The target was a BadM/Rrf2 family transcriptional regulator from Commensalibacter.

Target sequence: MQISLYTDYALRVLVYLSIHQNRLSSINEIATCYDISQNHLMKVVHHLGKADLISTVRGRKGGLQLSRPPSEITLGSIVRHTEDTEQPIKCGKCIIKEACAIKTIIHKAFDAFYNVLDQYTLDCILQDYDKLEVLLTTIRPQHIDCKTTFS

Starting minibinder, the initial baseline: GLSEAEKREADRKAERLLRLSRRQFRDLREQLREALRDGDEEEKRAVLKMGRNIYEQNKRYFRKAMRKYPGRRKLREGFEAMERLYEEFERLQ

The two are predicted to dock like this:
Amino acid sequence: MQISLYTDYALRVLVYLSIHQNRLSSINEIATCYDISQNHLMKVVHHLGKADLISTVRGRKGGLQLSRPPSEITLGSIVRHTEDTEQPIKCGKCIIKEACAIKTIIHKAFDAFYNVLDQYTLDCILQDYDKLEVLLTTIRPQHIDCKTTFS
Amino acid sequence: GLSEAEKREADRKAERLLRLSRRQFRDLREQLREALRDGDEEEKRAVLKMGRNIYEQNKRYFRKAMRKYPGRRKLREGFEAMERLYEEFERLQ
């Protein structure tokens, strides 16, 4: 089982904004940092905005910011929004539907998956606060190591 | 009580957390002053949101450190200094 590319991009946007909380960030700078198409990133940003995970500020000095502190955003909340798994199995016209336990078992597995993710916040991903200080005070490629993939 | 190594670690953490908070609120104060000067209400609201988010995150970091190193004066003083940075930021508007 593999996390979708869409979820991967959403996590990258949120991590980027988590590191740059004291300023707005443009879609272009995030796209450049991760070498991602701006069109794909705009779609991701739109959906994160609808989920109230980020806010957009319009205008010449506009950009993106987190809606809440990283410590208040669980990984489970992100992945629920970016993975469409509300109904992981569909039993509509299945002839054994009323006697079959497969749907219940699959739902239990997904509940356990999200239960684990709900124990972690974006803050947990930003692991080493001392390294954050170094990133903010030293000369380096623009921001964090953007060539390190999240997957 | 805390060992001497733990006391030194707590003091280093207090200094690092406060230094980060000072830089963050310095940048935020500059941005808020600019937004106020320009009369840009949308930018002002965005900067104020950044300040609240950073304050809540820094508060959580200090509280976590104070639980790990209970009773350490430098952590308490650092937390209080960070709270004053936020109050000063809020007062600019």

All structures and binding effects described here were computed, and none was measured.

The first mutant was Gln57→Phe/Arg60→Glu, in the binder's second helix. Gln57 had rested against target Pro70 and hydrogen-bonded to Ser71 and Asp123, while Arg60 had also bonded to Ser71. Computed binding went down sharply. No reliable complex was modelled, so the cause is uncertain, but phenylalanine cannot make glutamine's hydrogen bonds, and glutamate may have been repelled by target Glu72 and Asp123.

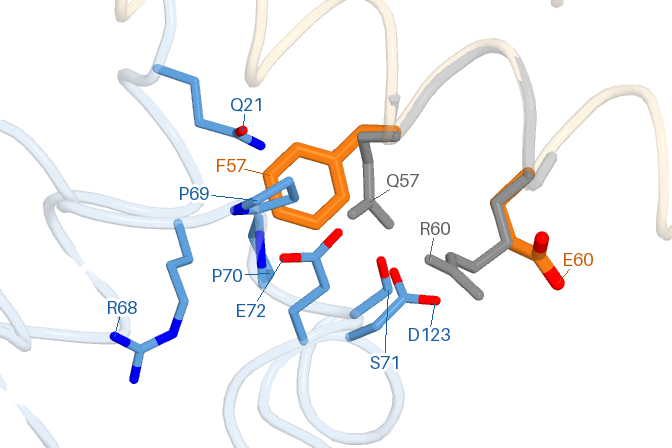
Gln57→Phe/Arg60→Glu superimposed on the baseline pose near target Pro70, Ser71, Glu72 and Asp123, with old side chains gray, new ones orange and target residues blue. In every panel, a dashed line is a polar contact in that particular model; only those that persist from model to model count as bonds in the text.

Arg19→Asn/Gln24→Tyr altered the first helix, where Arg19 had formed a salt bridge with target Glu133 and Gln24 had touched target Asn22. Predicted binding was essentially unchanged. Asn19 made no lasting contact, whereas Tyr24 stayed against Asn22 and hydrogen-bonded to target Tyr129, so loss and gain may have cancelled out.

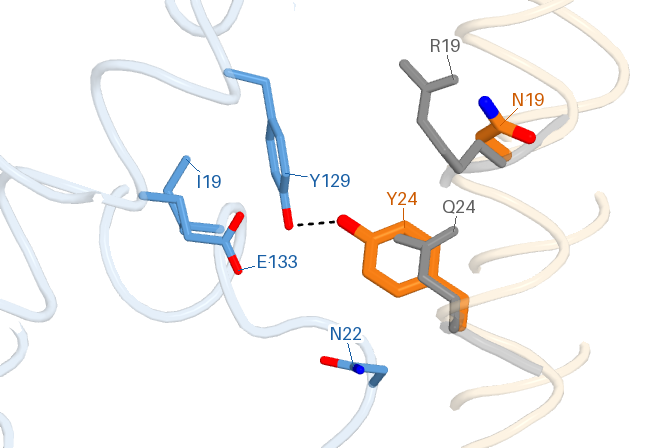
Arg19→Asn/Gln24→Tyr with target Ile19, Asn22, Tyr129 and Glu133.

Asp27→Val/Glu34→Arg replaced two acidic residues: Asp27 had hydrogen-bonded to target Asn22, and Glu34 had paired with target Lys61. The mutant was predicted to impair binding severely, and it could not be placed on the target with confidence. Losing the hydrogen bond and setting a positive charge beside lysine were both plausible causes.

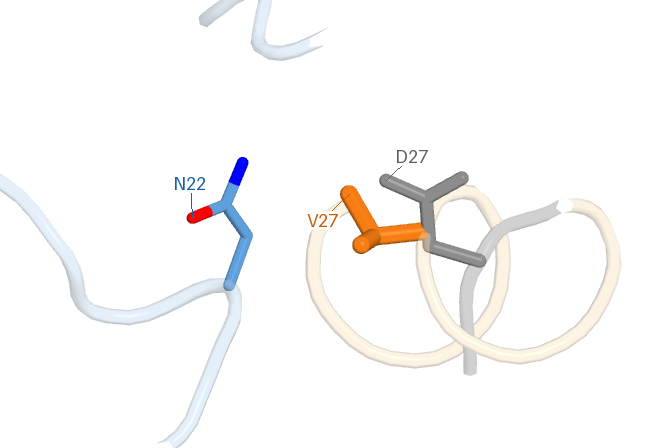
Asp27→Val beside target Asn22.

Glu43→Phe changed a second-helix residue that had only grazed target Lys61. Computed binding went up markedly, and this mutant became the baseline. Phe43 lay against target Leu24 and Lys61, and binder Ala46 also gained contact with Leu24, although binder Asp38 lost its salt bridge to Lys61. The ring probably covered a nonpolar surface, formed by the leucine and the lysine's hydrocarbon stem, that glutamate suited poorly.

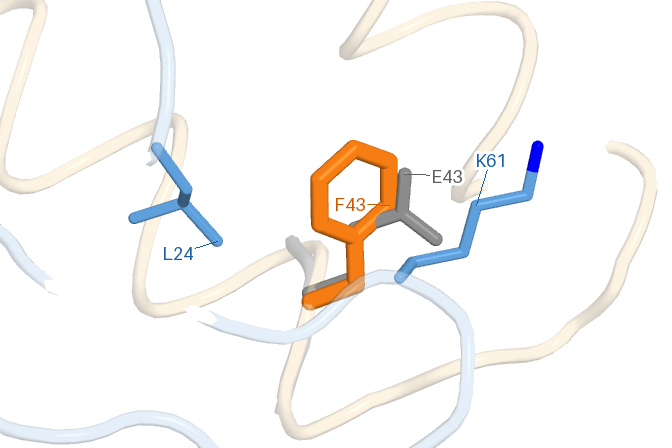
Glu43→Phe with target Leu24 and Lys61.

In Ala46→Leu/Arg60→Val, the original alanine had sat against target Leu24 and Val57, its backbone bonded to Gln65, and the arginine had touched target Ser71. A large drop in computed binding followed. Both new residues kept those neighbours, but the backbone hydrogen bond disappeared and binder Glu42 lost its packing against Val57. Leucine may have been too bulky for this close approach, though the change at position 60 could also have contributed.

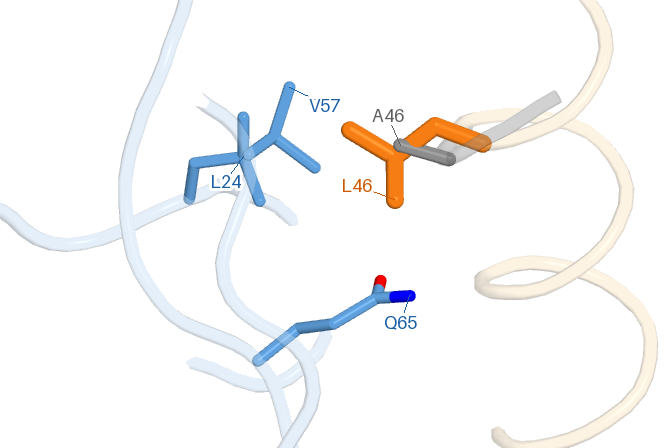
Ala46→Leu among target Leu24, Val57 and Gln65.

Arg16→Tyr/Asp27→Arg replaced a residue that had only brushed target Asp130 and one that had hydrogen-bonded to target Asn22. Together the changes were predicted to impair binding. Tyr16 settled against Asp130, while Arg27 lost the hydrogen bond and came close to target Arg23. The missing bond, which valine could not have supplied either, offered a likely explanation, perhaps compounded by repulsion between the arginines.

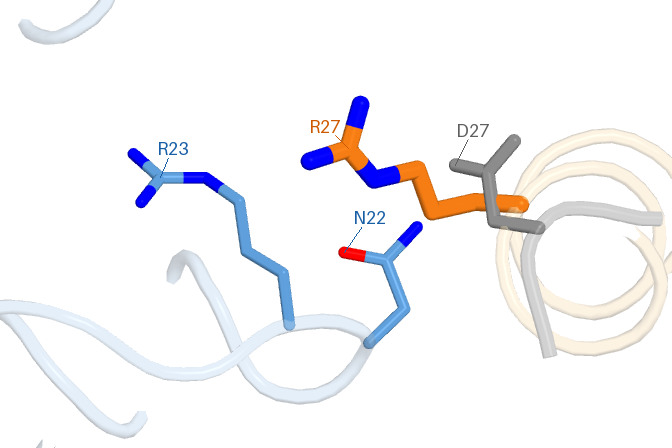
Asp27→Arg with target Asn22 and Arg23.

Glu30→Lys/Tyr61→Leu involved two peripheral residues: Glu30 had no persistent target contact, and Tyr61 had scarcely reached target Asp123. Computed binding went up, and both changes were carried forward. Lys30 remained unengaged, Leu61 met target Leu126, and binder Asp38 regained its salt bridge with target Lys61. Nonpolar packing between the leucines may have helped, but neither change was tested alone.

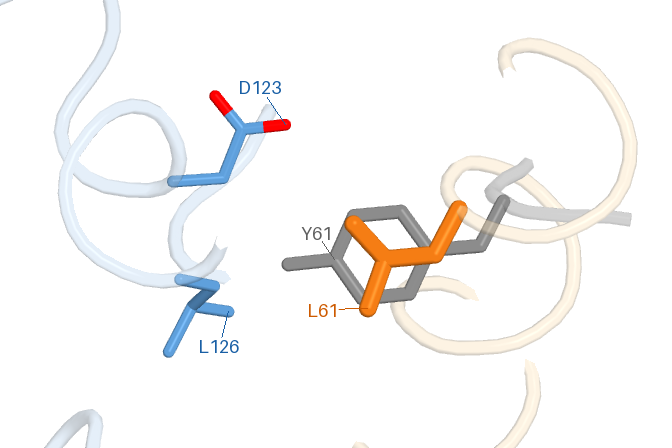
Tyr61→Leu with target Asp123 and Leu126.

Ile54→Val/Arg60→Tyr came next. Ile54 had contacted target Gln21 and Asn22, while Arg60, in this baseline, had touched target Ser71 and formed a salt bridge with Asp123. The pair was predicted to improve binding and entered the baseline. Val54 retained only Gln21, and Tyr60 lay against Ser71 without the salt bridge. Binder Met50 gained contact with target Gln65, but the contacts overall did not clearly explain the improvement.

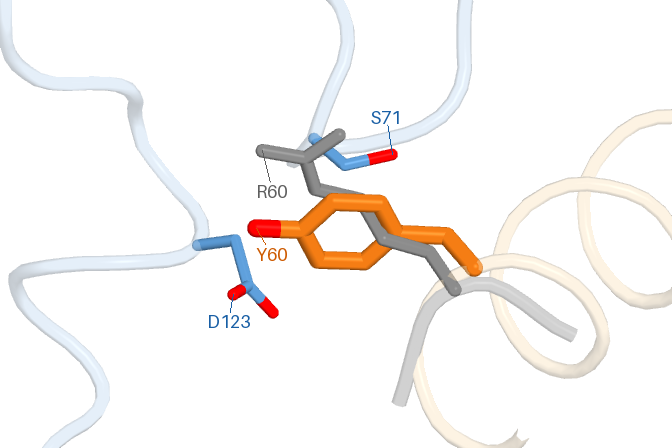
Arg60→Tyr with target Ser71 and Asp123.

Gln57→Val removed the amide that had hydrogen-bonded to target Ser71 and Asp123 from its place beside Pro70. Computed binding went down. The valine touched target Pro70, Leu126 and Tyr129 but made none of those bonds. Nonpolar contact apparently could not replace the polar network, a reading consistent with the earlier mutant carrying phenylalanine here.

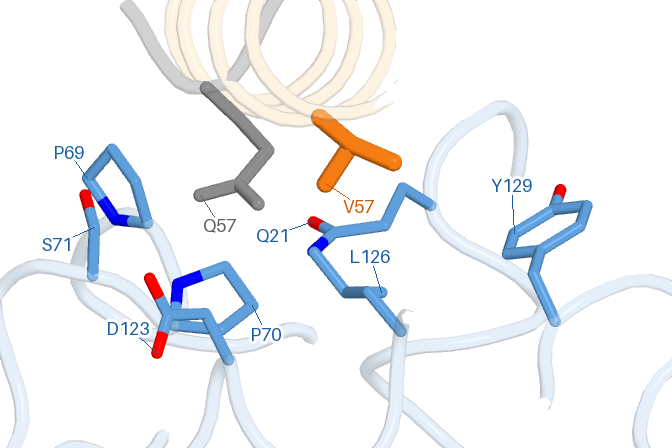
Gln57→Val with target Pro70, Ser71, Asp123, Leu126 and Tyr129.

Leu20→Met exchanged a first-helix side chain that had leaned on target Tyr129. Predicted binding held steady, and leucine was retained. Methionine made the same contact, suggesting that either medium-sized nonpolar residue could cover the ring.

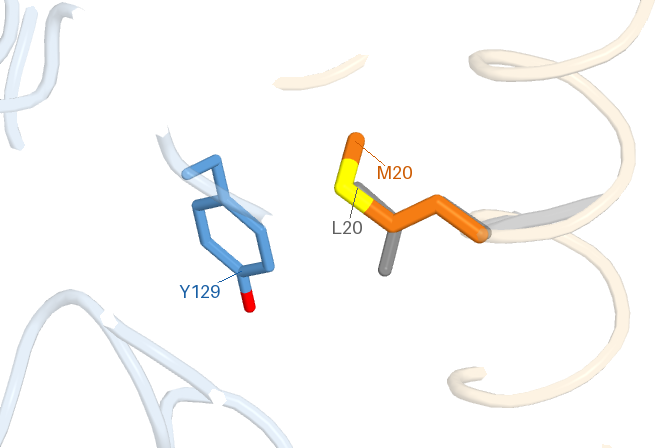
Leu20→Met beside target Tyr129.

Lys49→Ser shortened a residue that had hydrogen-bonded to target Ser55 and run alongside Gln65 and Ser67. The change had no appreciable effect on computed binding and was not kept. Ser49 hydrogen-bonded to Gln65, while the backbone of binder Ala46 lost its bond to that residue. The new polar arrangement seemed about as favorable as the old.

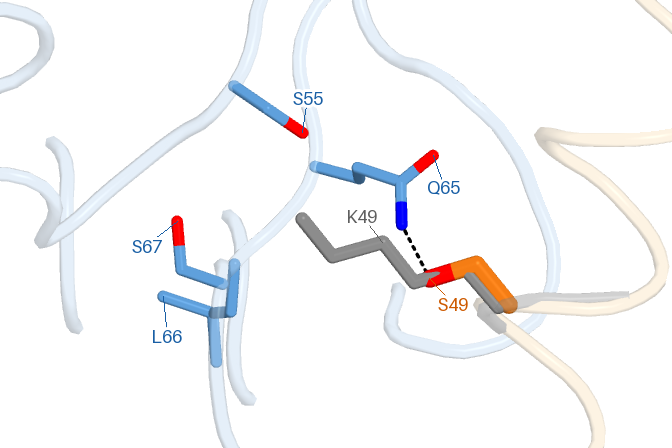
Lys49→Ser with target Ser55, Gln65, Leu66 and Ser67.

In Gln31→Leu/Asp38→Trp, the glutamine had bonded to the backbone of target Asn22, and the aspartate had paired with target Lys61. This mutant was predicted to impair binding. Leu31 rested on target Arg23, and Trp38 hardly reached Lys61. Modest packing probably failed to repay the lost polar interactions, although the share of each change was unresolved.

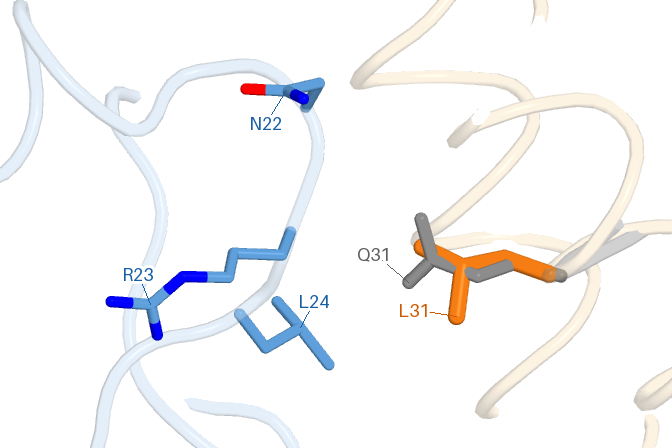
Gln31→Leu with target Asn22, Arg23 and Leu24.

Phe43→Ala/Met50→Arg altered two nonpolar residues. Phe43 had covered target Leu24 and Lys61, and Met50 had spanned target Asn22, Arg23, Leu24 and Gln65. Computed binding went down steeply. Ala43 had no stable contact, while Arg50 hydrogen-bonded to Gln65 but left Asn22. Removing the ring likely undid its earlier benefit, and a positive charge beside target Arg23 and Leu24 may have added to the cost.

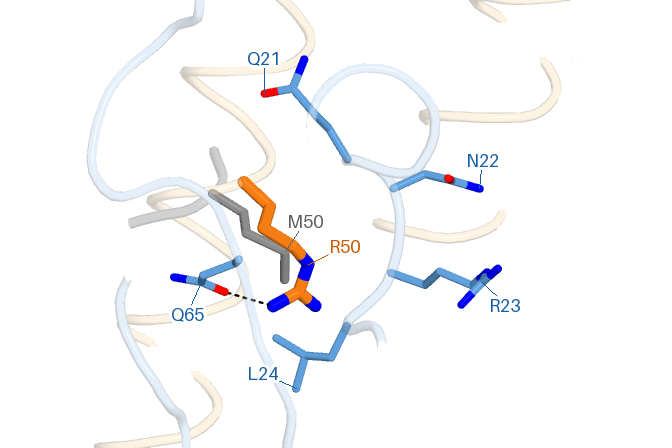
Met50→Arg with target Gln21, Asn22, Arg23, Leu24 and Gln65.

Glu42→Lys/Asn53→Asp changed two residues that had hydrogen-bonded to the target's backbone. Glu42 had bonded to Arg58 while touching Val57, and Asn53 had bonded to Leu66 while touching Arg68 and Pro69. With these changes, computed binding went down. Both bonds were lost: Lys42 only skimmed Val57, and Asp53 kept just Pro69. A likely reason was that lysine's side chain cannot accept a hydrogen bond as glutamate's does, and charged aspartate cannot donate one as asparagine does.

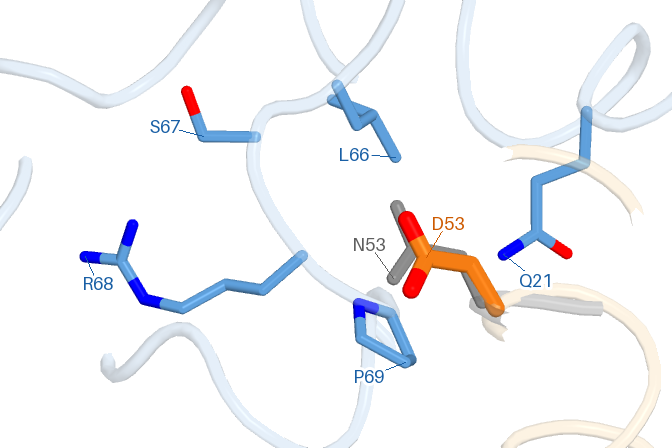
Asn53→Asp with target Leu66, Ser67, Arg68 and Pro69.

Lys49→Val put a short, branched side chain where lysine had reached target Ser55, Gln65 and Ser67. Computed binding stayed about level, and the baseline stood. Val49 touched only Gln65, which suggested, as serine had, that the bond to Ser55 was dispensable.

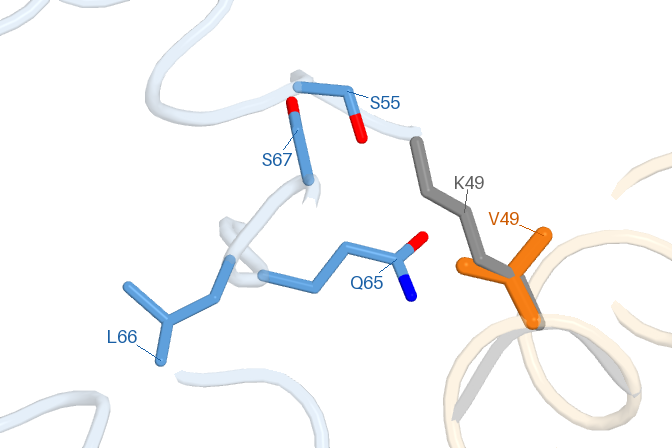
Lys49→Val with target Ser55, Gln65, Leu66 and Ser67.

Phe43→Tyr/Asn53→Phe modified the ring lying on target Leu24 and Lys61 and replaced the asparagine bonded to the backbone of target Leu66. The combination was predicted to impair binding greatly. Tyr43 preserved the ring's contacts, whereas Phe53 spread over target Ser67, Arg68 and Pro69 without the hydrogen bond. Since the Asp53 mutant had also lost that bond, position 53 was the likelier cause, though a cost from the tyrosine hydroxyl could not be excluded.

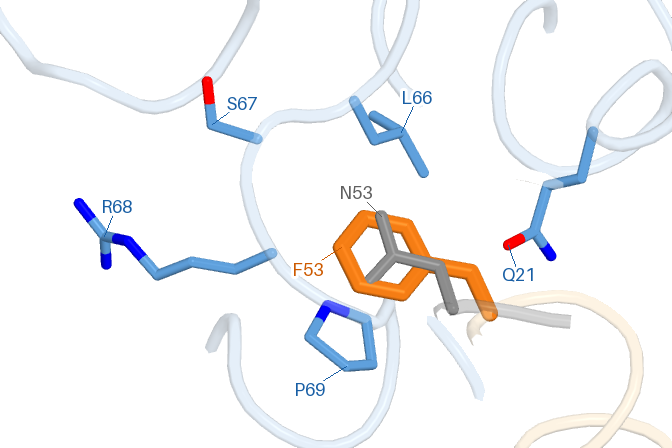
Asn53→Phe with target Leu66, Ser67, Arg68 and Pro69.

Lys49→Leu/Glu88→Arg replaced the lysine beside target Ser55, Gln65 and Ser67, along with a third-helix glutamate that had no regular target contact. Computed binding went down. Leu49 still touched Gln65 and Ser67, and Arg88 did not engage the target. Elsewhere, binder Met50 lost contact with target Gln65, as did binder Gln57 with target Pro70. Because serine and valine had been tolerated at position 49, the missing Ser55 bond was an unlikely explanation, and the cause remained unclear.

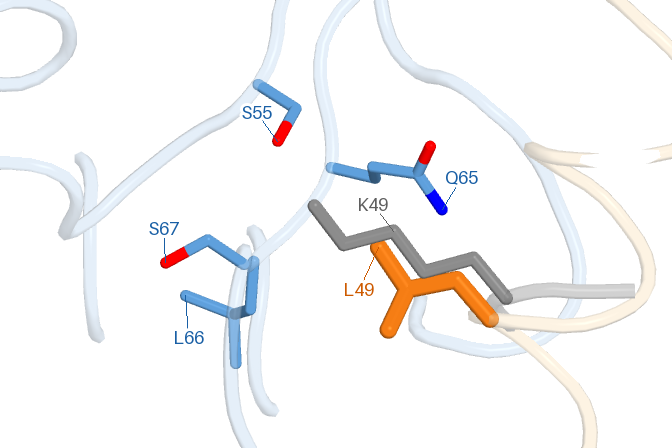
Lys49→Leu with target Ser55, Gln65, Leu66 and Ser67.

The best design overall carried Glu30→Lys/Glu43→Phe/Ile54→Val/Arg60→Tyr/Tyr61→Leu. Its predicted binding was far better than that of the starting design, and its interface was modelled with confidence.

Final sequence: GLSEAEKREADRKAERLLRLSRRQFRDLRKQLREALRDGDEEFKRAVLKMGRNVYEQNKYLFRKAMRKYPGRRKLREGFEAMERLYEEFERLQ

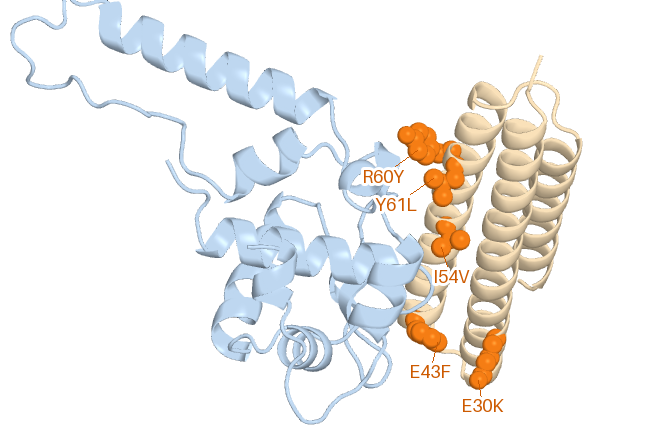
The whole final complex, with the target pale blue, the binder pale orange and the side chains that differ from the start as orange spheres.

Taken together, the predictions favored a binder whose second helix combined nonpolar packing with well-placed hydrogen bonds. Phenylalanine at position 43, against target Leu24 and Lys61, gave the clearest gain, and glutamine at 57, bonded to target Ser71 and Asp123, was also supported by a single change. Paired changes pointed, less certainly, to a small residue at 46, methionine at 50, and glutamate at 42 and asparagine at 53 to engage the target's backbone. Val54 with Tyr60, and Lys30 with Leu61, were favored as pairs.

On the first helix, again judging from pairs, the predictions favored Asp27 and Gln31 as hydrogen-bond partners for target Asn22, and acidic residues at 34 and 38 facing target Lys61. Binder positions 19, 20, 24 and 49 tolerated some variation. The predictions argued against bulk at position 46, positive charge near target Arg23 or Lys61, and nonpolar replacements for the hydrogen-bonding side chains at 27, 31, 53 and 57.